Student: A tyrosine on one strand of this acyl-CoA thioesterase lies where a minibinder's strand and helix both meet the target. Here are the two chains.

Target: MTPDPSTELFELPIKIKPEDIDRLNHVNNTVYVRWVQDAAVAHWYHAATKEEAEKYLWVVIRHEIDYKYPAKSGDDIIAKTRVGTSTALAFERLTDIYRSSDNKLLASARTLWCPVDPKSLRPVRVTDETRKRFSVMKSEK

Starting binder: MRKTIRSAAVFNEDTGLWDFNIVVRLYPGDDDDDYDDDDPNARVYEVSGSGTYLDFLAVDEAVQKAF

The two are predicted to dock like this:
């Protein structure tokens, strides 16, 4: 049985870098956006076949981020990400950012990813098989 | 302070450009439980535009940095 990314909760440990911290000892919002995207990319390449990984470029067409608590220097971070529902061109992903030491929820994100042609950046469709593997629709058969 | 930032881009086939919109909501509470997106006390800022995908990314980065 191959892994099924449509039901998987994928975890990515993250280290805060010195350049991520401003002079007030806070992690910048743009760093959270990067962490959300890093987790999605890591999950994609963990679960995608070689053919899928070579065929598709993914861009974010929507993200909604709830910034709940600041991350600070010295915190260990874990991102936990899973896929959600999809349309033909919009693939939902849900990502939560935690402080590892106490499992405090620092930020929660919903993103929509769109497959695009690498040269034109115009939206393209993925195969039905790839869509079923990377979205919550497997129960329908 | 809790905040949400919602960014969206839709490809416009007629222009070949991306239409985008970014909404920032700042919530004055300190409770880390659920929040209501329609909270009447939330301060709301909105930016809209059209351009390349890179234009969307640049505007989104600027908004993320500002809030």
């Amino acid at each position: 049985m191959t892994p099924d990314p449509s039901t998987e909760l994928f975890e990515l440990p993250i280290k805060i870098k010195p350049e991520d911290i401003d002079r007030l000892n806070h992690v910048n919002n743009t760093v959270y956006v990067r962490w959300v995207q890093d987790a999605a990319v890591a999950h994609w390449y963990h679960a995608a076949t070689k053919e899928e990984a070579e065929k598709y470029l993914w861009v974010v067409i929507r993200h909604e981020i709830d910034y709940k608590y600041p991350a600070k220097s010295g915190d260990d971070i874990i991102a936990k990400t899973r896929v959600g529902t999809s349309t033909a061109l919009a693939f939902e992903r849900l990502t939560d950012i935690y402080r590892s030491s106490d499992n405090k929820l620092l930020a929660s994100a919903r993103t929509l990813w769109c497959p695009v042609d690498p040269k034109s950046l115009r939206p393209v469709r993925v195969t039905d098989e790839t869509r079923k593997r990377f979205s919550v629709m497997k129960s329908e058969k | 302070m809790r905040k949400t930032i919602r960014s969206a881009a839709v490809f416009n086939e007629d222009t070949g450009l991306w239409d985008f919109n970014i909404v920032v909501r700042l919530y004055p509470g300190d409770d880390d439980d659920d929040y209501d997106d329609d909270d009447p006390n939330a301060r709301v800022y909105e930016v809209s535009g059209s351009g390349t995908y890179l234009d969307f990314l640049a505007v989104d980065e600027a908004v993320q940095k500002a809030f």

How do they fit together?

Tutor: That tyrosine is the target's Y67. The binder's first strand pairs with the target's strand through backbone hydrogen bonds to I61, H63, I65 and Y67, while the binder's helix lies against the target's V59, V60, N29, T30 and V33. Every structure and outcome here comes from computation, not measurement.

Student: In the model, does the binder mutation K3A tighten or loosen the complex?

Tutor: It loosens it. The binder's K3, on the first strand, hydrogen bonds to the target's N29, rests against Y67 and pairs with its backbone. With alanine there is no reliable pose, which suggests that the long side chain helps anchor this end of the strand.

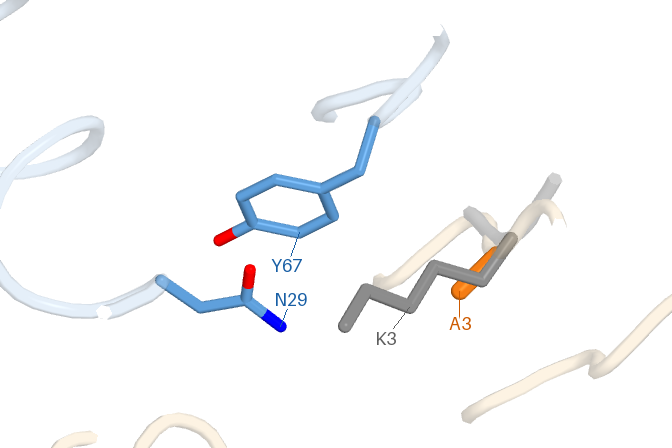
K3A near the target's N29 and Y67, with the old side chain gray, the new one orange and target residues blue. Only one of the repeated predictions is pictured each time, with dashes for its possible hydrogen bonds; a bond that most other predictions lack is treated as absent in the text.

Student: Say whether R2H raises predicted binding.

Tutor: It doesn't; binding is about flat. The binder's R2, just before the strand, forms a salt bridge with the target's D66 but sits near the positive K68. Histidine only grazes D66, Y67 and K68, so losing an attraction and a repulsion together may cancel out.

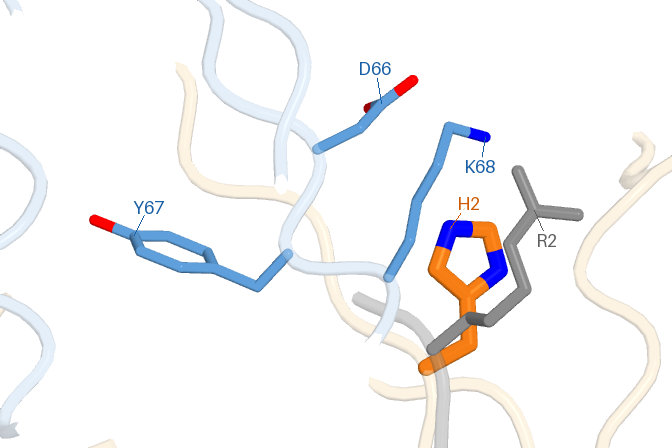
R2H with the target's D66, Y67 and K68.

Student: How does E13Y alter modelled recognition of the target?

Tutor: It is essentially unchanged. This loop residue trades a salt bridge with the target's R122 for packing against P123, and the binder's D32 loses its bridge to the target's K104. Those charge pairs seem dispensable, or the ring makes up for them.

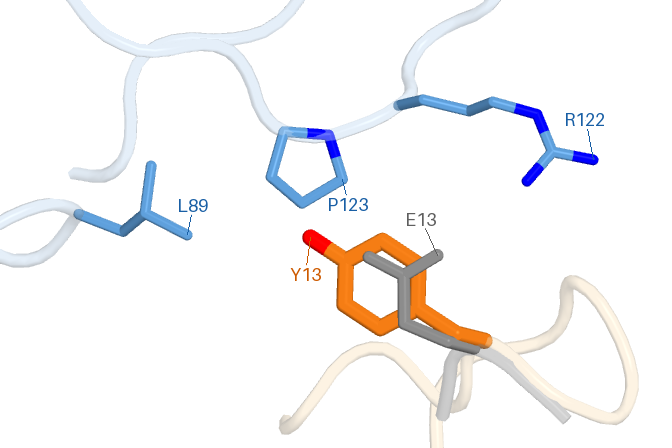
E13Y with the target's L89, R122 and P123.

Student: Is Y35D computed to be favourable or unfavourable?

Tutor: Neither; it looks neutral. The binder's Y35, in an acidic loop, hydrogen bonds to the target's D66 and leans on it. Aspartate makes no lasting contact, and the binder's R6 comes near the target's like-charged R62. Apparently the tyrosine contributes little overall.

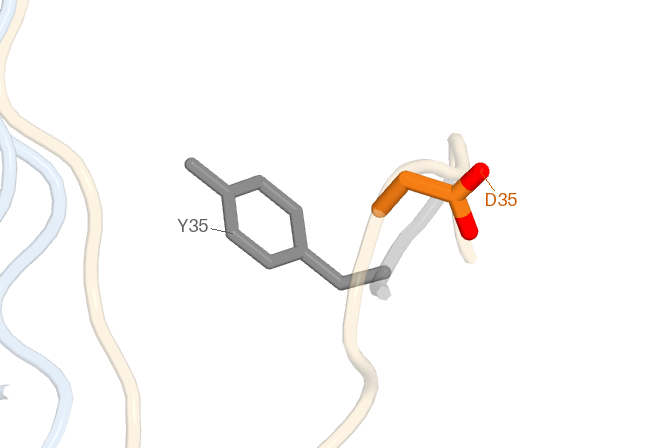
Y35D, with the old binder laid onto the new pose and no target residue near enough to draw.

Student: Is the K3W variant expected to bind less or more avidly than the starting design?

Tutor: Less avidly. Tryptophan keeps the backbone pairing with the target's Y67 and lies against Y67 and N29, but the hydrogen bond to N29 goes, as does the one from the backbone of the binder's Q64. Bulk seems a poor substitute for lysine's flexible reach and polar tip.

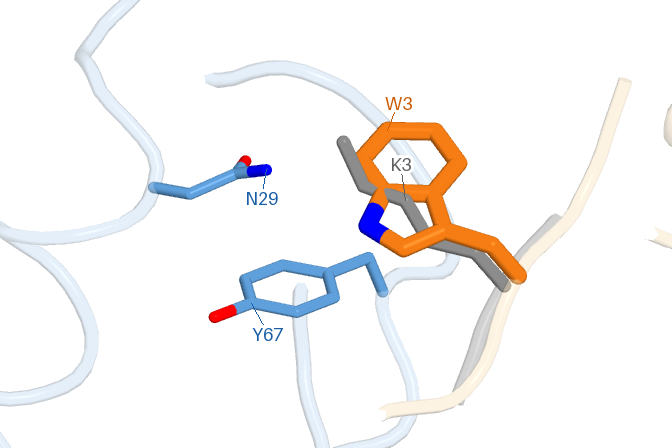
K3W with the target's N29 and Y67.

Student: Does Y35L undermine what the starting design does well in the model?

Tutor: No, it builds on it, and becomes the current lead. Leucine still rests on the target's D66, without the hydrogen bond. The binder's R6 gains a salt bridge to D66, and its R2 no longer sits close to the charge of the target's K68. Leucine may help by leaving the carboxylate available to R6.

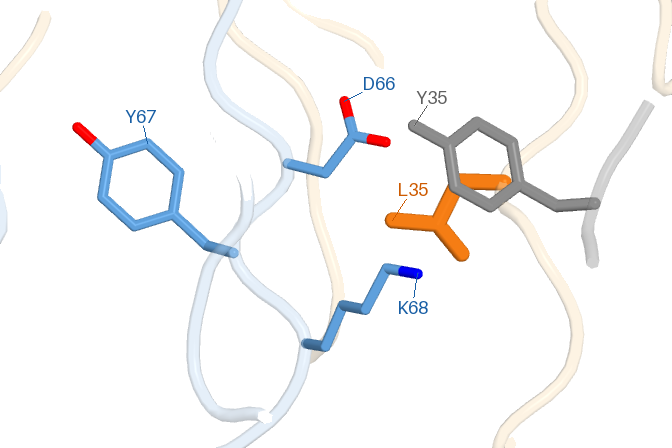
Y35L with the target's D66, Y67 and K68.

Student: On that lead, does L35W tighten or loosen the modelled complex?

Tutor: It loosens it. Tryptophan lies against the target's K68 instead of D66. The broad ring may not fit where leucine sits.

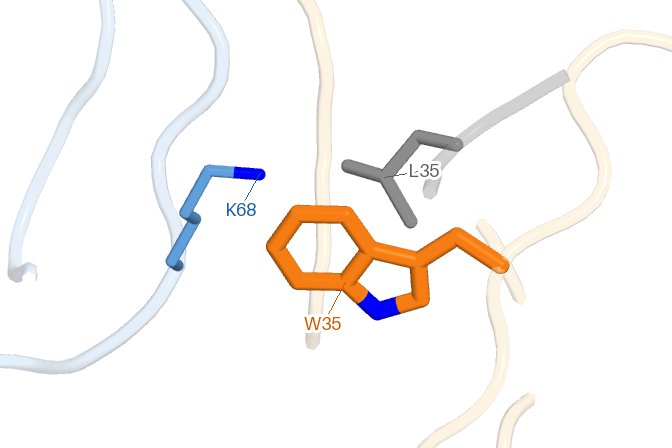
L35W by the target's K68, with the old binder laid onto the new pose.

Student: Does R2Y raise predicted binding?

Tutor: It doesn't; it lowers it sharply. In the current lead, the binder's R2 only brushes the target's Y67 and K68, yet tyrosine leaves no dependable pose. Such light contacts don't explain the loss, especially as histidine is tolerated in the starting design.

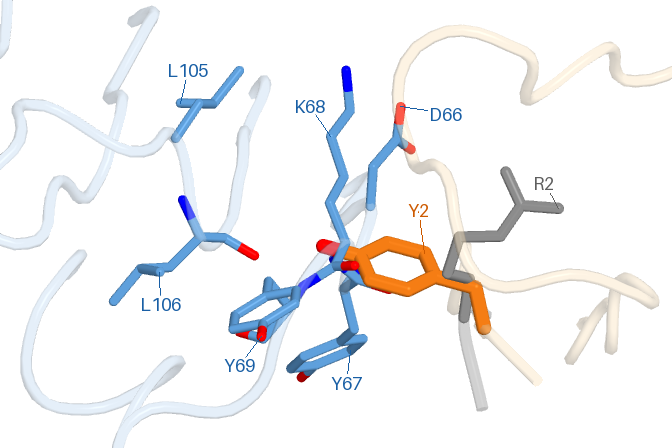
R2Y laid onto the earlier design's pose, with the target's D66, Y67, K68, Y69, L105 and L106.

Student: What does A8I do to recognition in the model?

Tutor: Recognition worsens. Both side chains touch the target's R62 from the binder's first strand. With isoleucine, however, the binder's R6 loses its bridge to the target's D66, and R2 takes it over, close to the positive K68 again. The branched side chain may nudge the paired strands out of their preferred fit.

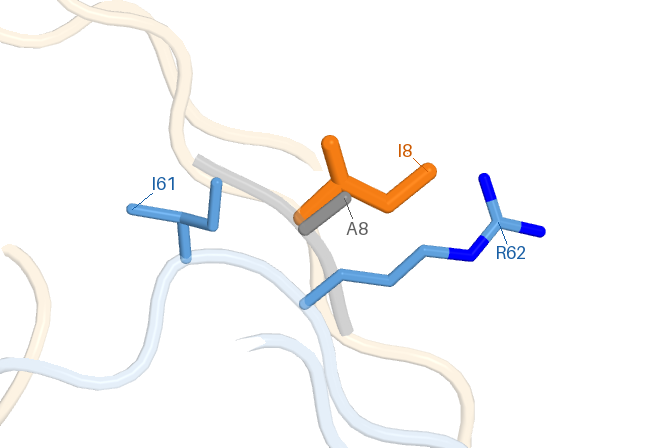
A8I with the target's I61 and R62.

Student: State whether R6E is favourable or unfavourable for computed binding.

Tutor: Strongly unfavourable. The binder's R6 lies along the target's E64 and bridges to D66. Glutamate would put a negative charge beside both acids, and that repulsion plausibly explains why no convincing pose emerges.

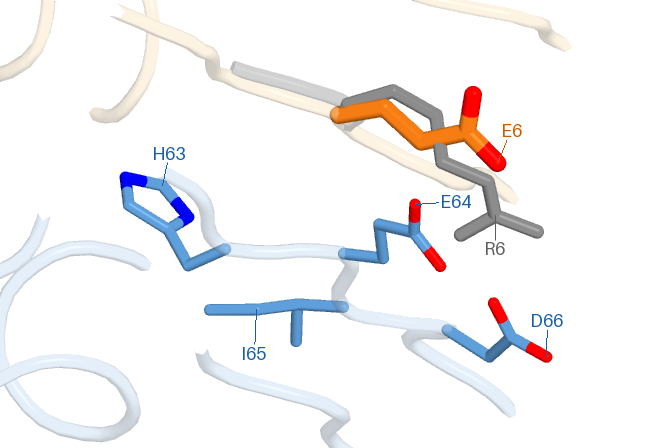
R6E laid onto the earlier design's pose, with the target's H63, E64, I65 and D66.

Student: Should the K3D variant bind less or more avidly than the current lead?

Tutor: Far less avidly, by prediction, and its pose is uncertain. Aspartate is short and oppositely charged, so it probably cannot reproduce lysine's reach along the target's Y67 to N29. Small, aromatic and acidic replacements all fall short here.

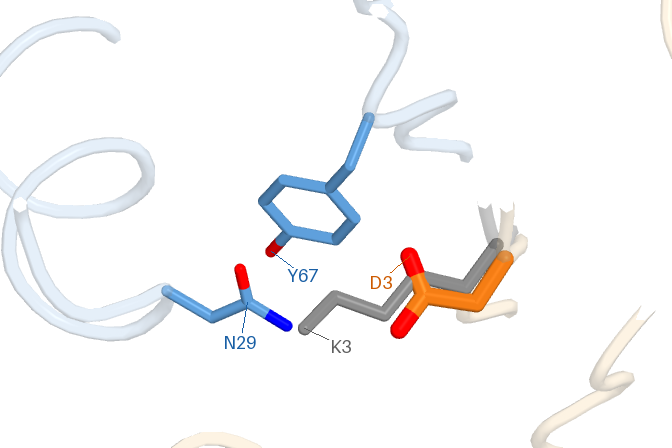
K3D with the target's N29 and Y67.

Student: Does F67I, at the binder's C-terminus, undermine the current lead?

Tutor: Yes, the model says it does. Phenylalanine scarcely reaches the target's N29, whereas the isoleucine variant makes a backbone hydrogen bond to it, and the binder's S7 gains one to the target's H63. These gains leave the decline unexplained; extra hydrogen bonds need not mean a better design.

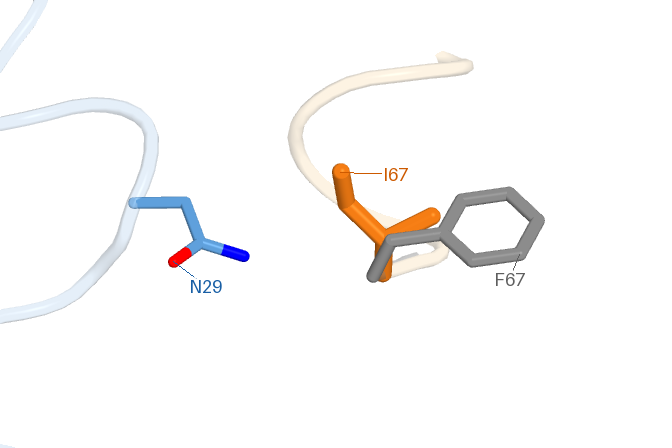
F67I with the target's N29.

Student: Does L35H tighten or loosen the computed complex?

Tutor: It loosens it. Histidine finds no stable contact, the binder's R6 loses its bridge to the target's D66, and the binder's R2 again approaches the target's K68. That reverses the gains that accompany leucine.

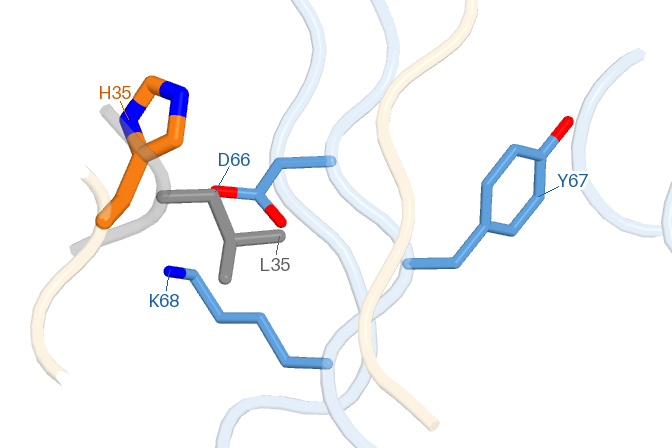
L35H with the target's D66, Y67 and K68.

Student: Say whether S7A raises binding in the model.

Tutor: It does, and joins Y35L in the current lead. Alanine keeps serine's backbone pairing and packing with the target's H63, and the binder's D60 now also packs against that histidine. The hydroxyl seems unnecessary, and removing it may let the binder's helix settle closer.

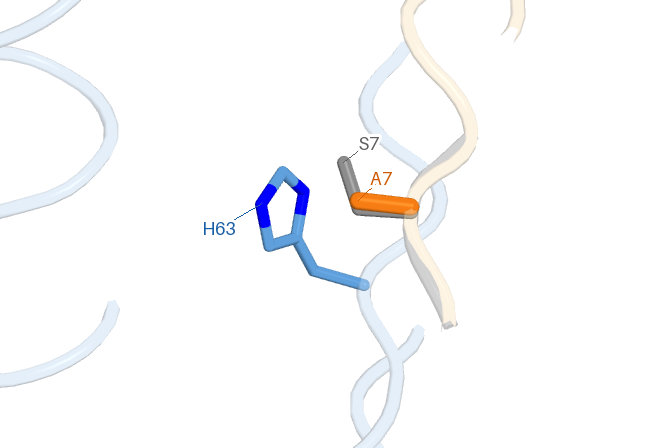
S7A with the target's H63.

Student: How does D60F change predicted recognition?

Tutor: It worsens. The binder's D60, on the helix, hydrogen bonds to the target's H63. Phenylalanine touches H63 and V33 but cannot make that bond. The binder's A7 stops packing on H63, its W18 leaves the target's P123, and R2 replaces R6 at the target's D66, near K68. The ring may shift the whole interface as well as removing a polar partner.

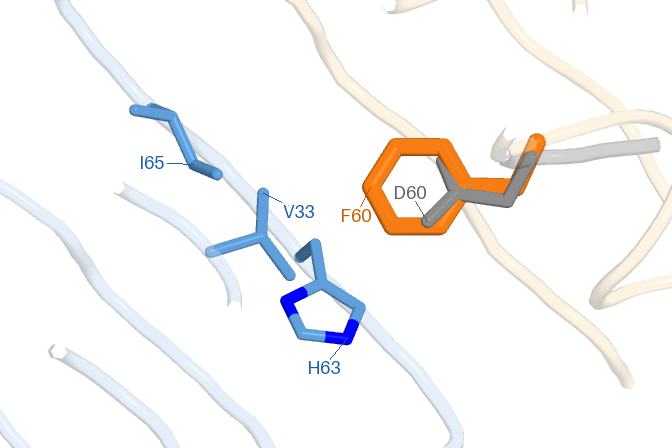
D60F with the target's V33, H63 and I65.

Student: Does the model find L35F favourable or unfavourable?

Tutor: Unfavourable. Phenylalanine has no persistent target contact, and the bridge to the target's D66 again passes from the binder's R6 to R2, beside the target's K68. Being hydrophobic is apparently not enough, since leucine outperforms every ring tried here.

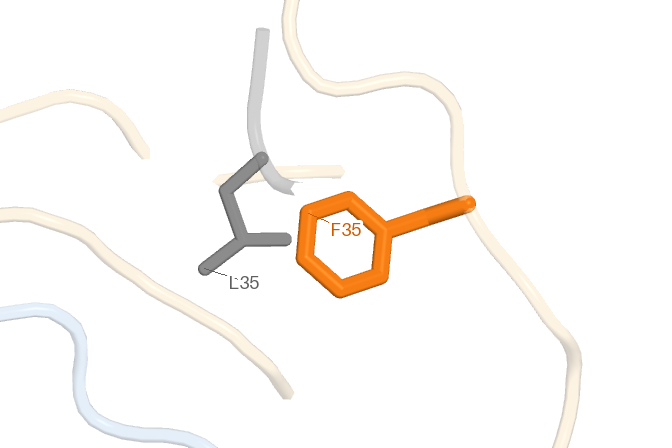
L35F, with the old binder laid onto the new pose and no target residue within drawing range.

Student: Is the E13Q variant predicted to bind less or more avidly than the current lead?

Tutor: More avidly, so the mutation is kept. Glutamine gives up the salt bridge with the target's R122 and only skims it, while the binder's D60 loses its packing on the target's H63. The contacts don't explain the gain, though both this step and E13Y suggest that the salt bridge is expendable.

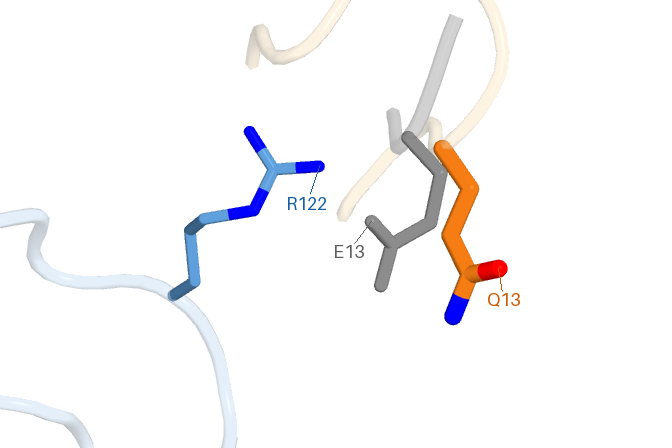
E13Q with the target's R122.

Student: Which design comes out best overall?

Tutor: The one carrying S7A+E13Q+Y35L. It is predicted to bind far better than the start, with a confidently modelled interface.

Final binder: MRKTIRAAAVFNQDTGLWDFNIVVRLYPGDDDDDLDDDDPNARVYEVSGSGTYLDFLAVDEAVQKAF

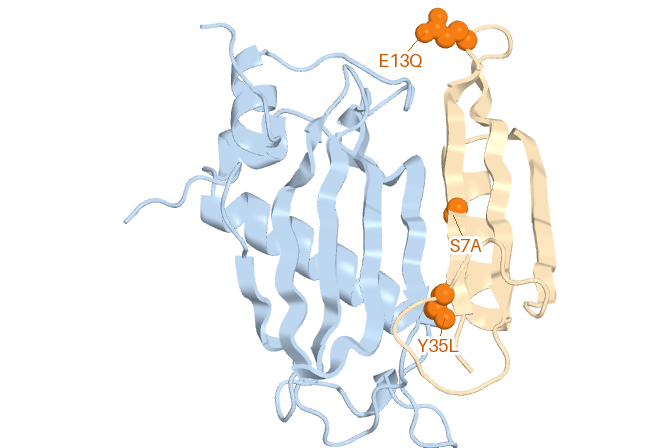
The final complex, with the target pale blue, the binder pale orange and side chains that differ from the start as orange spheres.

Student: So what does this target want from a binder?

Tutor: The predictions favor a strand paired along the target's I61 to Y67, here through binder positions 3, 5, 7 and 9. On that strand they favor lysine at 3 for the target's N29 and Y67, arginine at 6 for its E64 and D66, and alanines at 7 and 8 against its H63 and R62. Elsewhere on the binder, they prefer leucine at 35 beside the target's D66, aspartate at 60 to hydrogen bond with its H63, and neutral glutamine at 13.

The binder's F11 and W18 also cover the target's R122, P123 and I61, its Y53 covers V59 and V60, and its Q64 and K65 meet the target's helix, though no step tests these positions. The predictions argue most strongly against acids at binder positions 3 and 6 and tyrosine at 2. They also disfavor alanine or tryptophan at 3, isoleucine at 8 or 67, and rings at 35 or 60.